Design review of a minibinder against a Paraburkholderia TNT domain-containing protein

The starting design is a helical minibinder of 94 residues that sits on a TNT domain-containing protein from Paraburkholderia, mainly through its third and fifth helices. All structures and binding effects described here are computed estimates that would need to be confirmed by experiment.

Target sequence: MAESTTLEPGTLIDRFGNPTGTYTAPAGAPFNTRGLPTGAYDTPYNAYQVASPVTVQQSYVMPWFGSTTGIQFQLPQSVNSLLEQGVLAPVTLPNPPLK

Starting binder sequence: MRFESFEDFARVLREAGSDEEIARALREYAAQGVVDFDPDLPQAFSSLLGSSPSVVEALLEFADSLRSRPAREFARSARRILLRQLEELRRRQQ

Here is the predicted structure of the unmutated complex.
Amino acid sequence: MAESTTLEPGTLIDRFGNPTGTYTAPAGAPFNTRGLPTGAYDTPYNAYQVASPVTVQQSYVMPWFGSTTGIQFQLPQSVNSLLEQGVLAPVTLPNPPLK
Amino acid sequence: MRFESFEDFARVLREAGSDEEIARALREYAAQGVVDFDPDLPQAFSSLLGSSPSVVEALLEFADSLRSRPAREFARSARRILLRQLEELRRRQQ
Repeated sequence: MAESTTLEPGTLIDRFGNPTGTYTAPAGAPFNTRGLPTGAYDTPYNAYQVASPVTVQQSYVMPWFGSTTGIQFQLPQSVNSLLEQGVLAPVTLPNPPLK
Repeated sequence: MRFESFEDFARVLREAGSDEEIARALREYAAQGVVDFDPDLPQAFSSLLGSSPSVVEALLEFADSLRSRPAREFARSARRILLRQLEELRRRQQ
């Protein structure tokens, strides 16, 4: 079950996939903790910094595809929408998460 | 067609006020018969798994309705986990 939590400014999150989606993880989480199929590793990877407090739905990742359990955050709107509002800002991390 | 995209479906799930609304939305999306795999689908399932037996039953029905190859691969991975969760929830209600 998902629980509401507020991400405070400065929090880093990331995502494999188009910014039209809403699911993210704490930045740097290993790929195999995200519950994603292997092919998702080849999708665009982007990281974001929270610039304004935002309430998200936090849940544990279930072991789809043999994943180990990480944490995921479902944003209240798409990444694109929150970037447009200035709630998120893009950041460049030195390395993407390891597979 | 009730849902034009996974985003429309995901929004309805986020805005649902009850497990009954969630289960109904899952069944309605599955009944459309054209359910393509969306990369956010496994993560949406993770967010719902702690819900009531009726939602887990609807998730099983939804997973069984998936037709494309990536969606079927996810459904196969998910079925065992969902059945175990349903057994656990039903056991707690006895």

On binder helix 3, D40 forms a salt bridge with target R15, Q43 and A44 lie against target Y23, and S46 hydrogen bonds to target M62 and W64. That tryptophan belongs to a hydrophobic target loop running from V61 to F65. Binder P42, F45 and L49 gather around it from helix 3, joined by F74, A78 and I81 from helix 5. Each trial mutates the best design so far, called the template, and is compared with it.

Trial 1 makes S46->T, at a serine that hydrogen bonds to target W64 and the backbone of target M62. The predicted interface is likely worse than the template's. The variant cannot be placed on the target with confidence, so its contacts are unknown. Threonine keeps the hydroxyl, which suggests that its added methyl branch suits either this site or the helix less well.

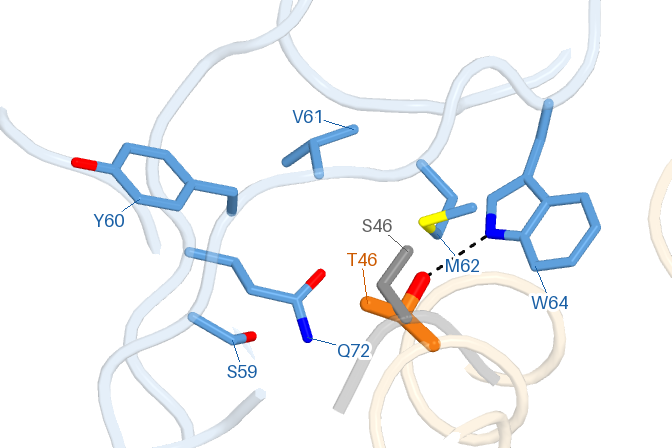
Binder S46->T near target M62, W64 and Q72, with the old side chain in gray, the new one in orange and target residues in blue. Only one of the repeated predictions is pictured each time, with dashes for its possible hydrogen bonds; the text goes by what most predictions agree on, which may be fewer bonds.

Trial 2 makes Q43->G, removing a side chain that rests against target Y23, L36 and Q72. The variant is predicted to preserve affinity, and the template stays. The backbone hydrogen bond to target Q72 survives. Binder D40 gains contacts with target G21 and T22, and binder S47 bonds to target Y23, while binder P42 leaves target F65. The gains may offset the lost packing.

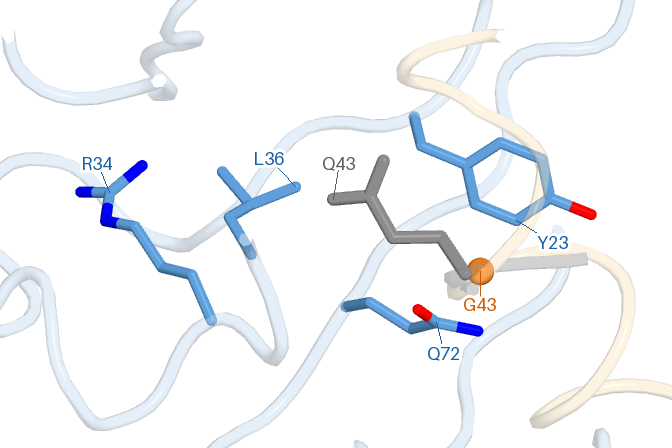
Binder Q43->G with target Y23, R34, L36 and Q72.

Trial 3 makes A44->L, where the alanine touches target Y23. With this mutation, predicted affinity rises, and the variant becomes the template. Leucine lies against the same tyrosine, and binder S47 gains a hydrogen bond to it. The larger nonpolar side chain probably covers the aromatic ring more fully than a methyl group can.

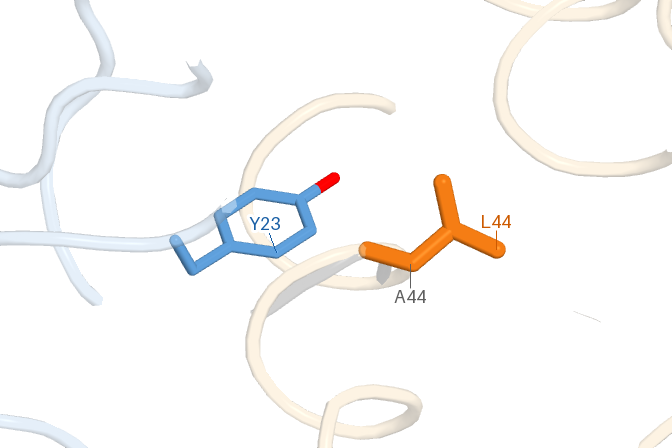
Binder A44->L beside target Y23.

Trial 4 makes S46->T in the new template, where the serine bonds to target M62 and W64 and also fits against the methionine. In summary, the prediction is a large setback. Again no reliable binding arrangement emerges, so contacts cannot explain the result, but L44 does not appear to make threonine any more acceptable.

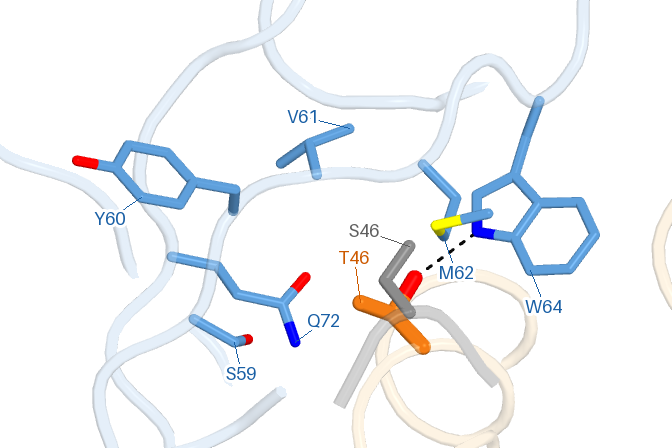
Binder S46->T with target S59 through M62, W64 and Q72.

Trial 5 makes L44->Q, replacing the leucine on target Y23 with a polar side chain of similar size. The mutation is predicted to weaken binding and is dropped. Glutamine still touches the tyrosine and adds a hydrogen bond to it, but binder Q43, S46 and L49 each lose a contact, with target L36, M62 and M1 respectively. Nonpolar cover seems worth more here than a hydrogen bond, perhaps because an amide must give up water to make one.

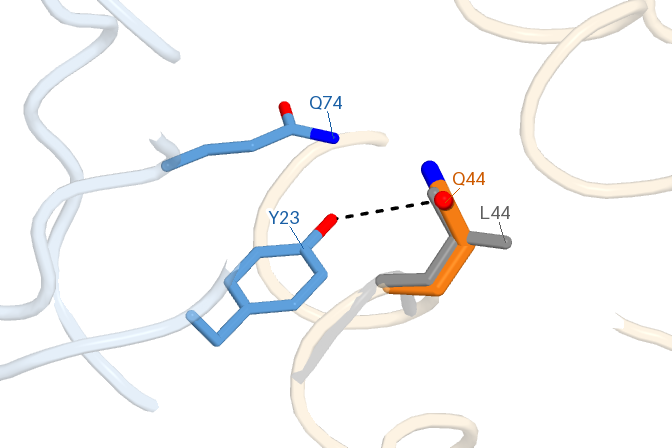
Binder L44->Q with target Y23 and Q74.

Trial 6 combines G50->E and P70->E. The glycine only grazes target M1, and the proline has no lasting contact with the target. The modelled interface is likely better than the template's, and both mutations are carried forward. Binder E50 hydrogen bonds to the backbones of target M1, A2 and Y60 and lies against target M1, A2 and S59, while binder L49 loses its backbone bond to target M1. Binder E70 makes no stable contact. The reach of E50 into a polar patch is the more plausible cause, although the trial does not separate the two mutations.

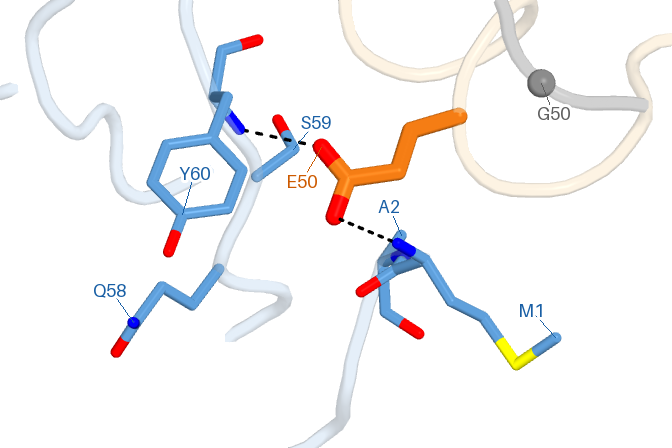
Binder G50->E with target M1, A2, Q58, S59 and Y60.

Trial 7 combines L44->A and E50->A, trimming the leucine on target Y23 and the glutamate that reaches target M1, A2, S59 and Y60. The variant is predicted to lower affinity and is set aside. Binder A44 still touches the tyrosine, but A50 has no persistent partner, and binder S47 and L49 lose packing against target Y23 and W64 respectively. The result fits a role for the longer side chains, without showing how the cost divides between them.

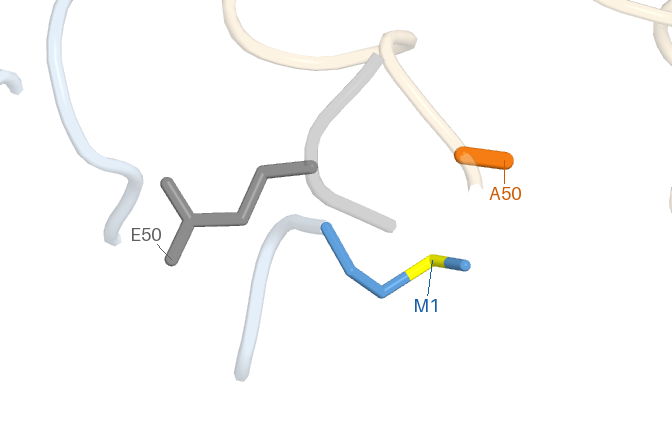
Binder E50->A near target M1, with the old binder laid onto the new pose.

Trial 8 makes L82->M on helix 5, where the leucine just brushes target W64. With this change, computed affinity falls, so leucine stays. Methionine makes fuller contact with the tryptophan, and binder R14 gains a bond to the backbone of target P76, but binder S46 loses contact with target V61. A longer, more flexible side chain may cost more to hold in place than the added contact returns.

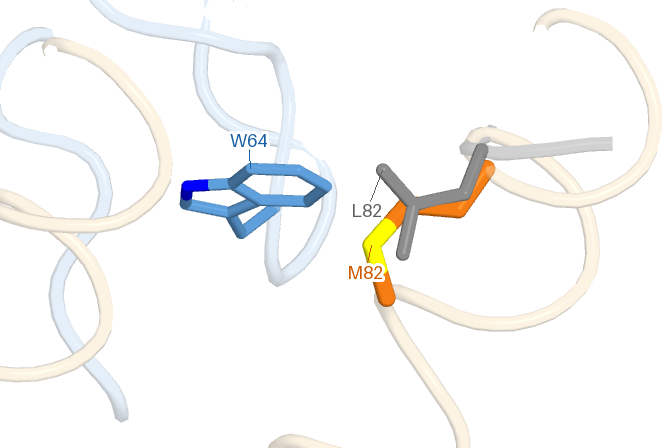
Binder L82->M beside target W64.

Trial 9 makes D40->V. The aspartate forms the salt bridge with target R15, bonds to the backbone of target T22 and touches target Y23. The predicted result is a large setback, and the template is unchanged. The variant has no dependable placement on the target. Valine offers neither a charge nor a side-chain hydrogen bond, so the likely reason is the loss of a polar anchor for helix 3.

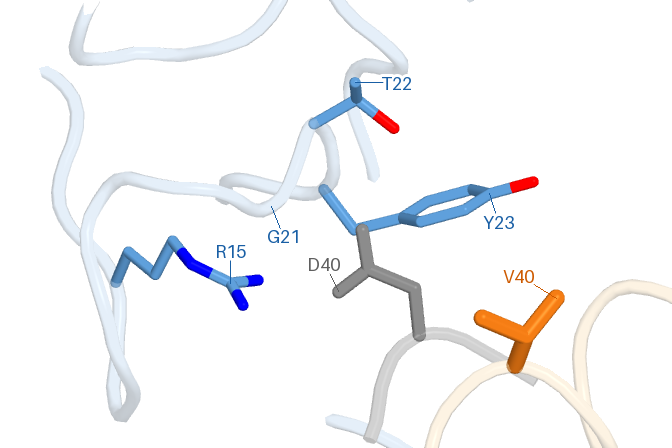
Binder D40->V with target R15, G21, T22 and Y23.

Trial 10 makes S47->P, at a serine that both touches and hydrogen bonds to target Y23. The mutation is expected to weaken binding greatly and is not kept. The modelled complex is too uncertain to give new contacts. Proline removes the hydroxyl and the backbone amide hydrogen, and it probably distorts the helix that carries much of the interface.

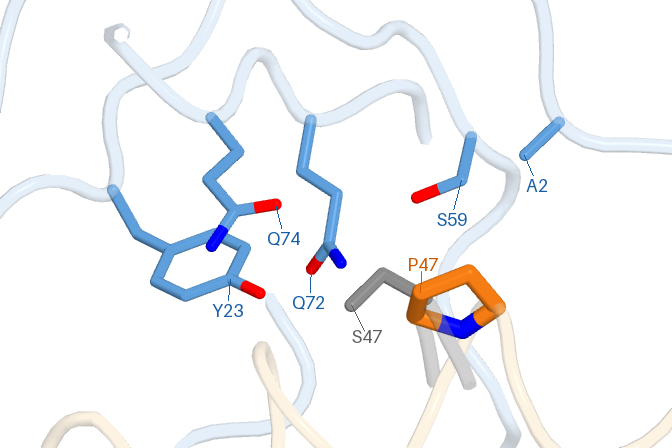
Binder S47->P laid onto the earlier design's pose, with target A2, Y23, S59, Q72 and Q74.

Trial 11 combines L44->A and S51->A. The leucine covers target Y23, while the serine only skims target A2. The predicted interface is likely far worse than the template's, and neither mutation is kept. Binder A44 remains against the tyrosine and A51 has no regular contact. Binder S47 loses both its bond and its packing with target Y23, and binder R14 leaves target Q74. Together with trials 3 and 7, this suggests that leucine helps seat S47, though S51->A may share the blame.

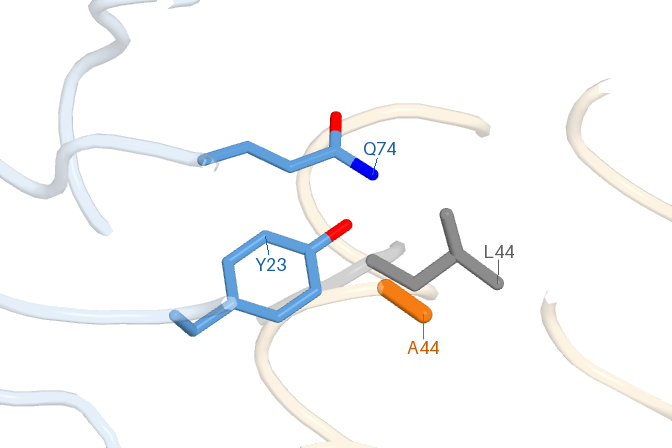
Binder L44->A with target Y23 and Q74.

Trial 12 makes Q85->I on helix 5, where the glutamine lies against target M62. The variant is predicted to lower affinity sharply, so glutamine stays. Isoleucine hardly reaches the methionine, and binder E50 loses its contacts with target S59 and Y60, while binder R14 gains contacts with target Q57 and P76. The shorter, branched side chain may let the binder settle in a less favorable position.

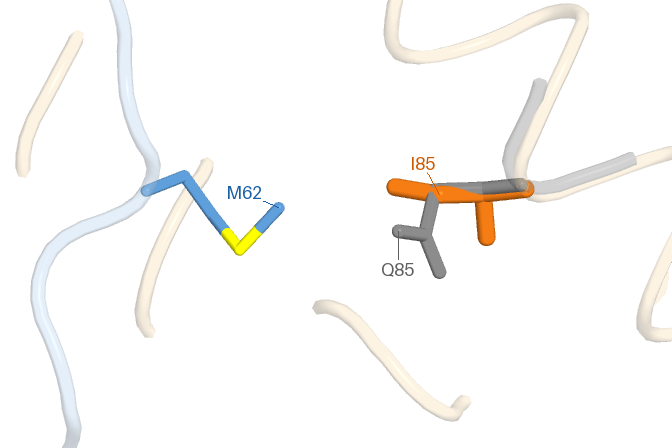
Binder Q85->I beside target M62.

Trial 13 makes F37->Y in a binder loop. The phenylalanine touches target P37 in the starting design but has no consistent contact in the current template. With the added hydroxyl, predicted affinity rises, and the variant becomes the template. The tyrosine makes only glancing contact with target P37, so the contacts do not explain the gain.

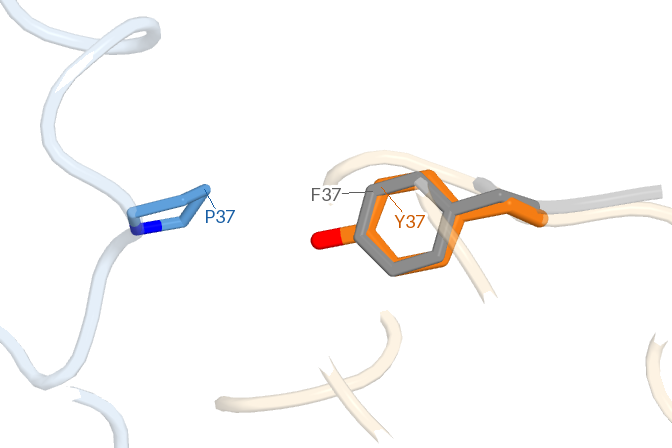
Binder F37->Y beside target P37.

Trial 14 makes Q43->G in this template, where the glutamine still rests on target Y23, L36 and Q72. The prediction amounts to a neutral change, and glutamine is retained. As in trial 2, the backbone bond to target Q72 persists and binder D40 gains contacts with target G21 and T22. Binder S47 also bonds to target Q72, while binder P42 and L82 lose contact with target F65 and W64 respectively. The backbone seems to matter more than the side chain here.

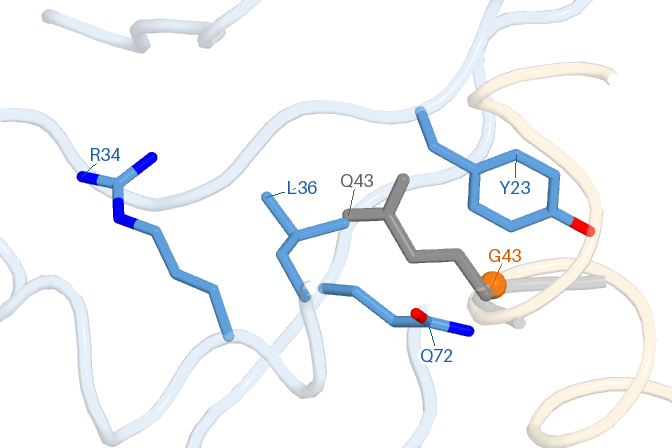
Binder Q43->G among target Y23, R34, L36 and Q72.

Trial 15 combines S46->T and R72->E. The serine fits against target V61 and M62 and bonds to target M62 and W64, while the arginine has no sustained target contact. The pair is predicted to weaken binding greatly and is dropped. Threonine keeps the serine's contacts and adds one with target Q72, and binder E72 stays clear of the target. However, binder Q43 loses target L36, and binder E50 loses target S59 and Y60. The extra methyl may nudge helix 3 out of position, which would fit both earlier threonine trials, but the charge reversal could also contribute.

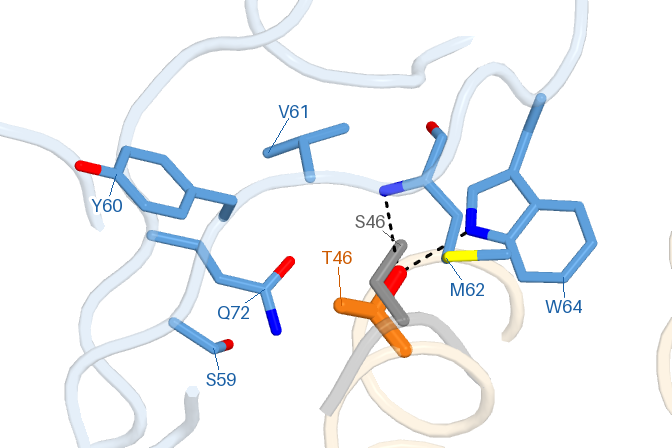
Binder S46->T among target S59, Y60, V61, M62, W64 and Q72.

Trial 16 makes S51->E, at a serine in marginal contact with target A2. The predicted interface is likely about equal to that of the template, which stays. Glutamate makes the same faint contact, suggesting that this position lies at the rim, where a long polar side chain can remain in water.

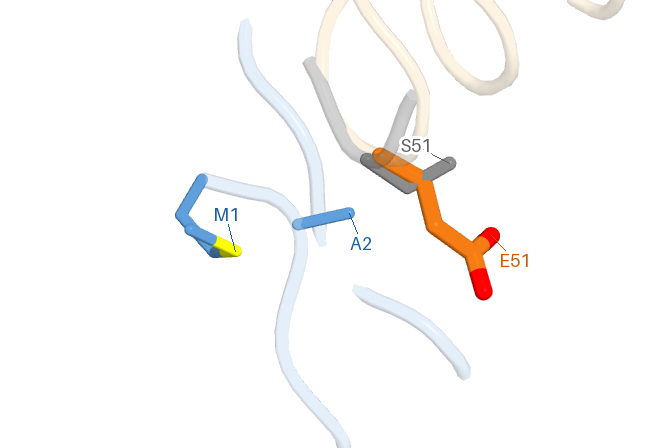
Binder S51->E with target M1 and A2.

The best design overall is the template from trial 13. It carries F37->Y, A44->L, G50->E and P70->E, is predicted to be far better than the starting design, and has a confidently modelled interface.

Final binder sequence: MRFESFEDFARVLREAGSDEEIARALREYAAQGVVDYDPDLPQLFSSLLESSPSVVEALLEFADSLRSREAREFARSARRILLRQLEELRRRQQ

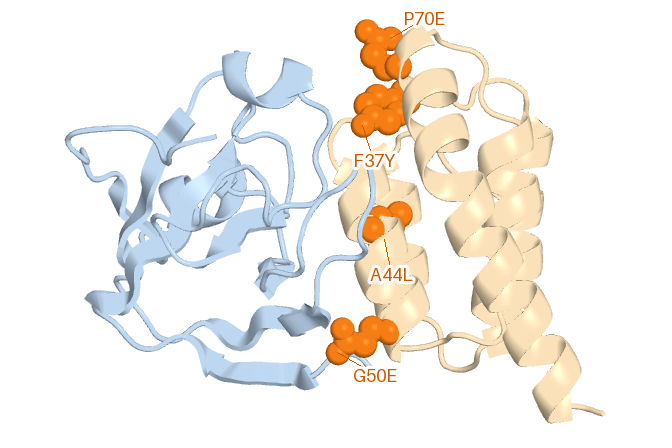
The whole final complex, with the target in pale blue, the binder in pale orange and the side chains that differ from the start as orange spheres.

For this target, the predictions favor a binder whose helix 3 combines polar anchors with nonpolar cover. That means aspartate at binder position 40 for target R15, leucine at 44 and serine at 47 for target Y23, and a small serine at 46 for target M62 and W64. Glutamate at binder position 50, which reaches the backbone of target Y60, is also favored, although it is only introduced together with E70. Binder P42, F45, L49, F74, A78, I81 and L82 form a hydrophobic surround for target W64, most of it untested by mutation. Tyrosine is preferred to phenylalanine at binder position 37 for unclear reasons, while position 43 tolerates glycine and 51 tolerates glutamate.

On the binder, the predictions disfavor valine at 40, alanine or glutamine at 44, threonine at 46, proline at 47, methionine at 82 and isoleucine at 85. Several of these add a local contact while others along helix 3 are lost, so the favored side chains appear to be those that fit their own site and leave that helix seated on target Y23 and W64.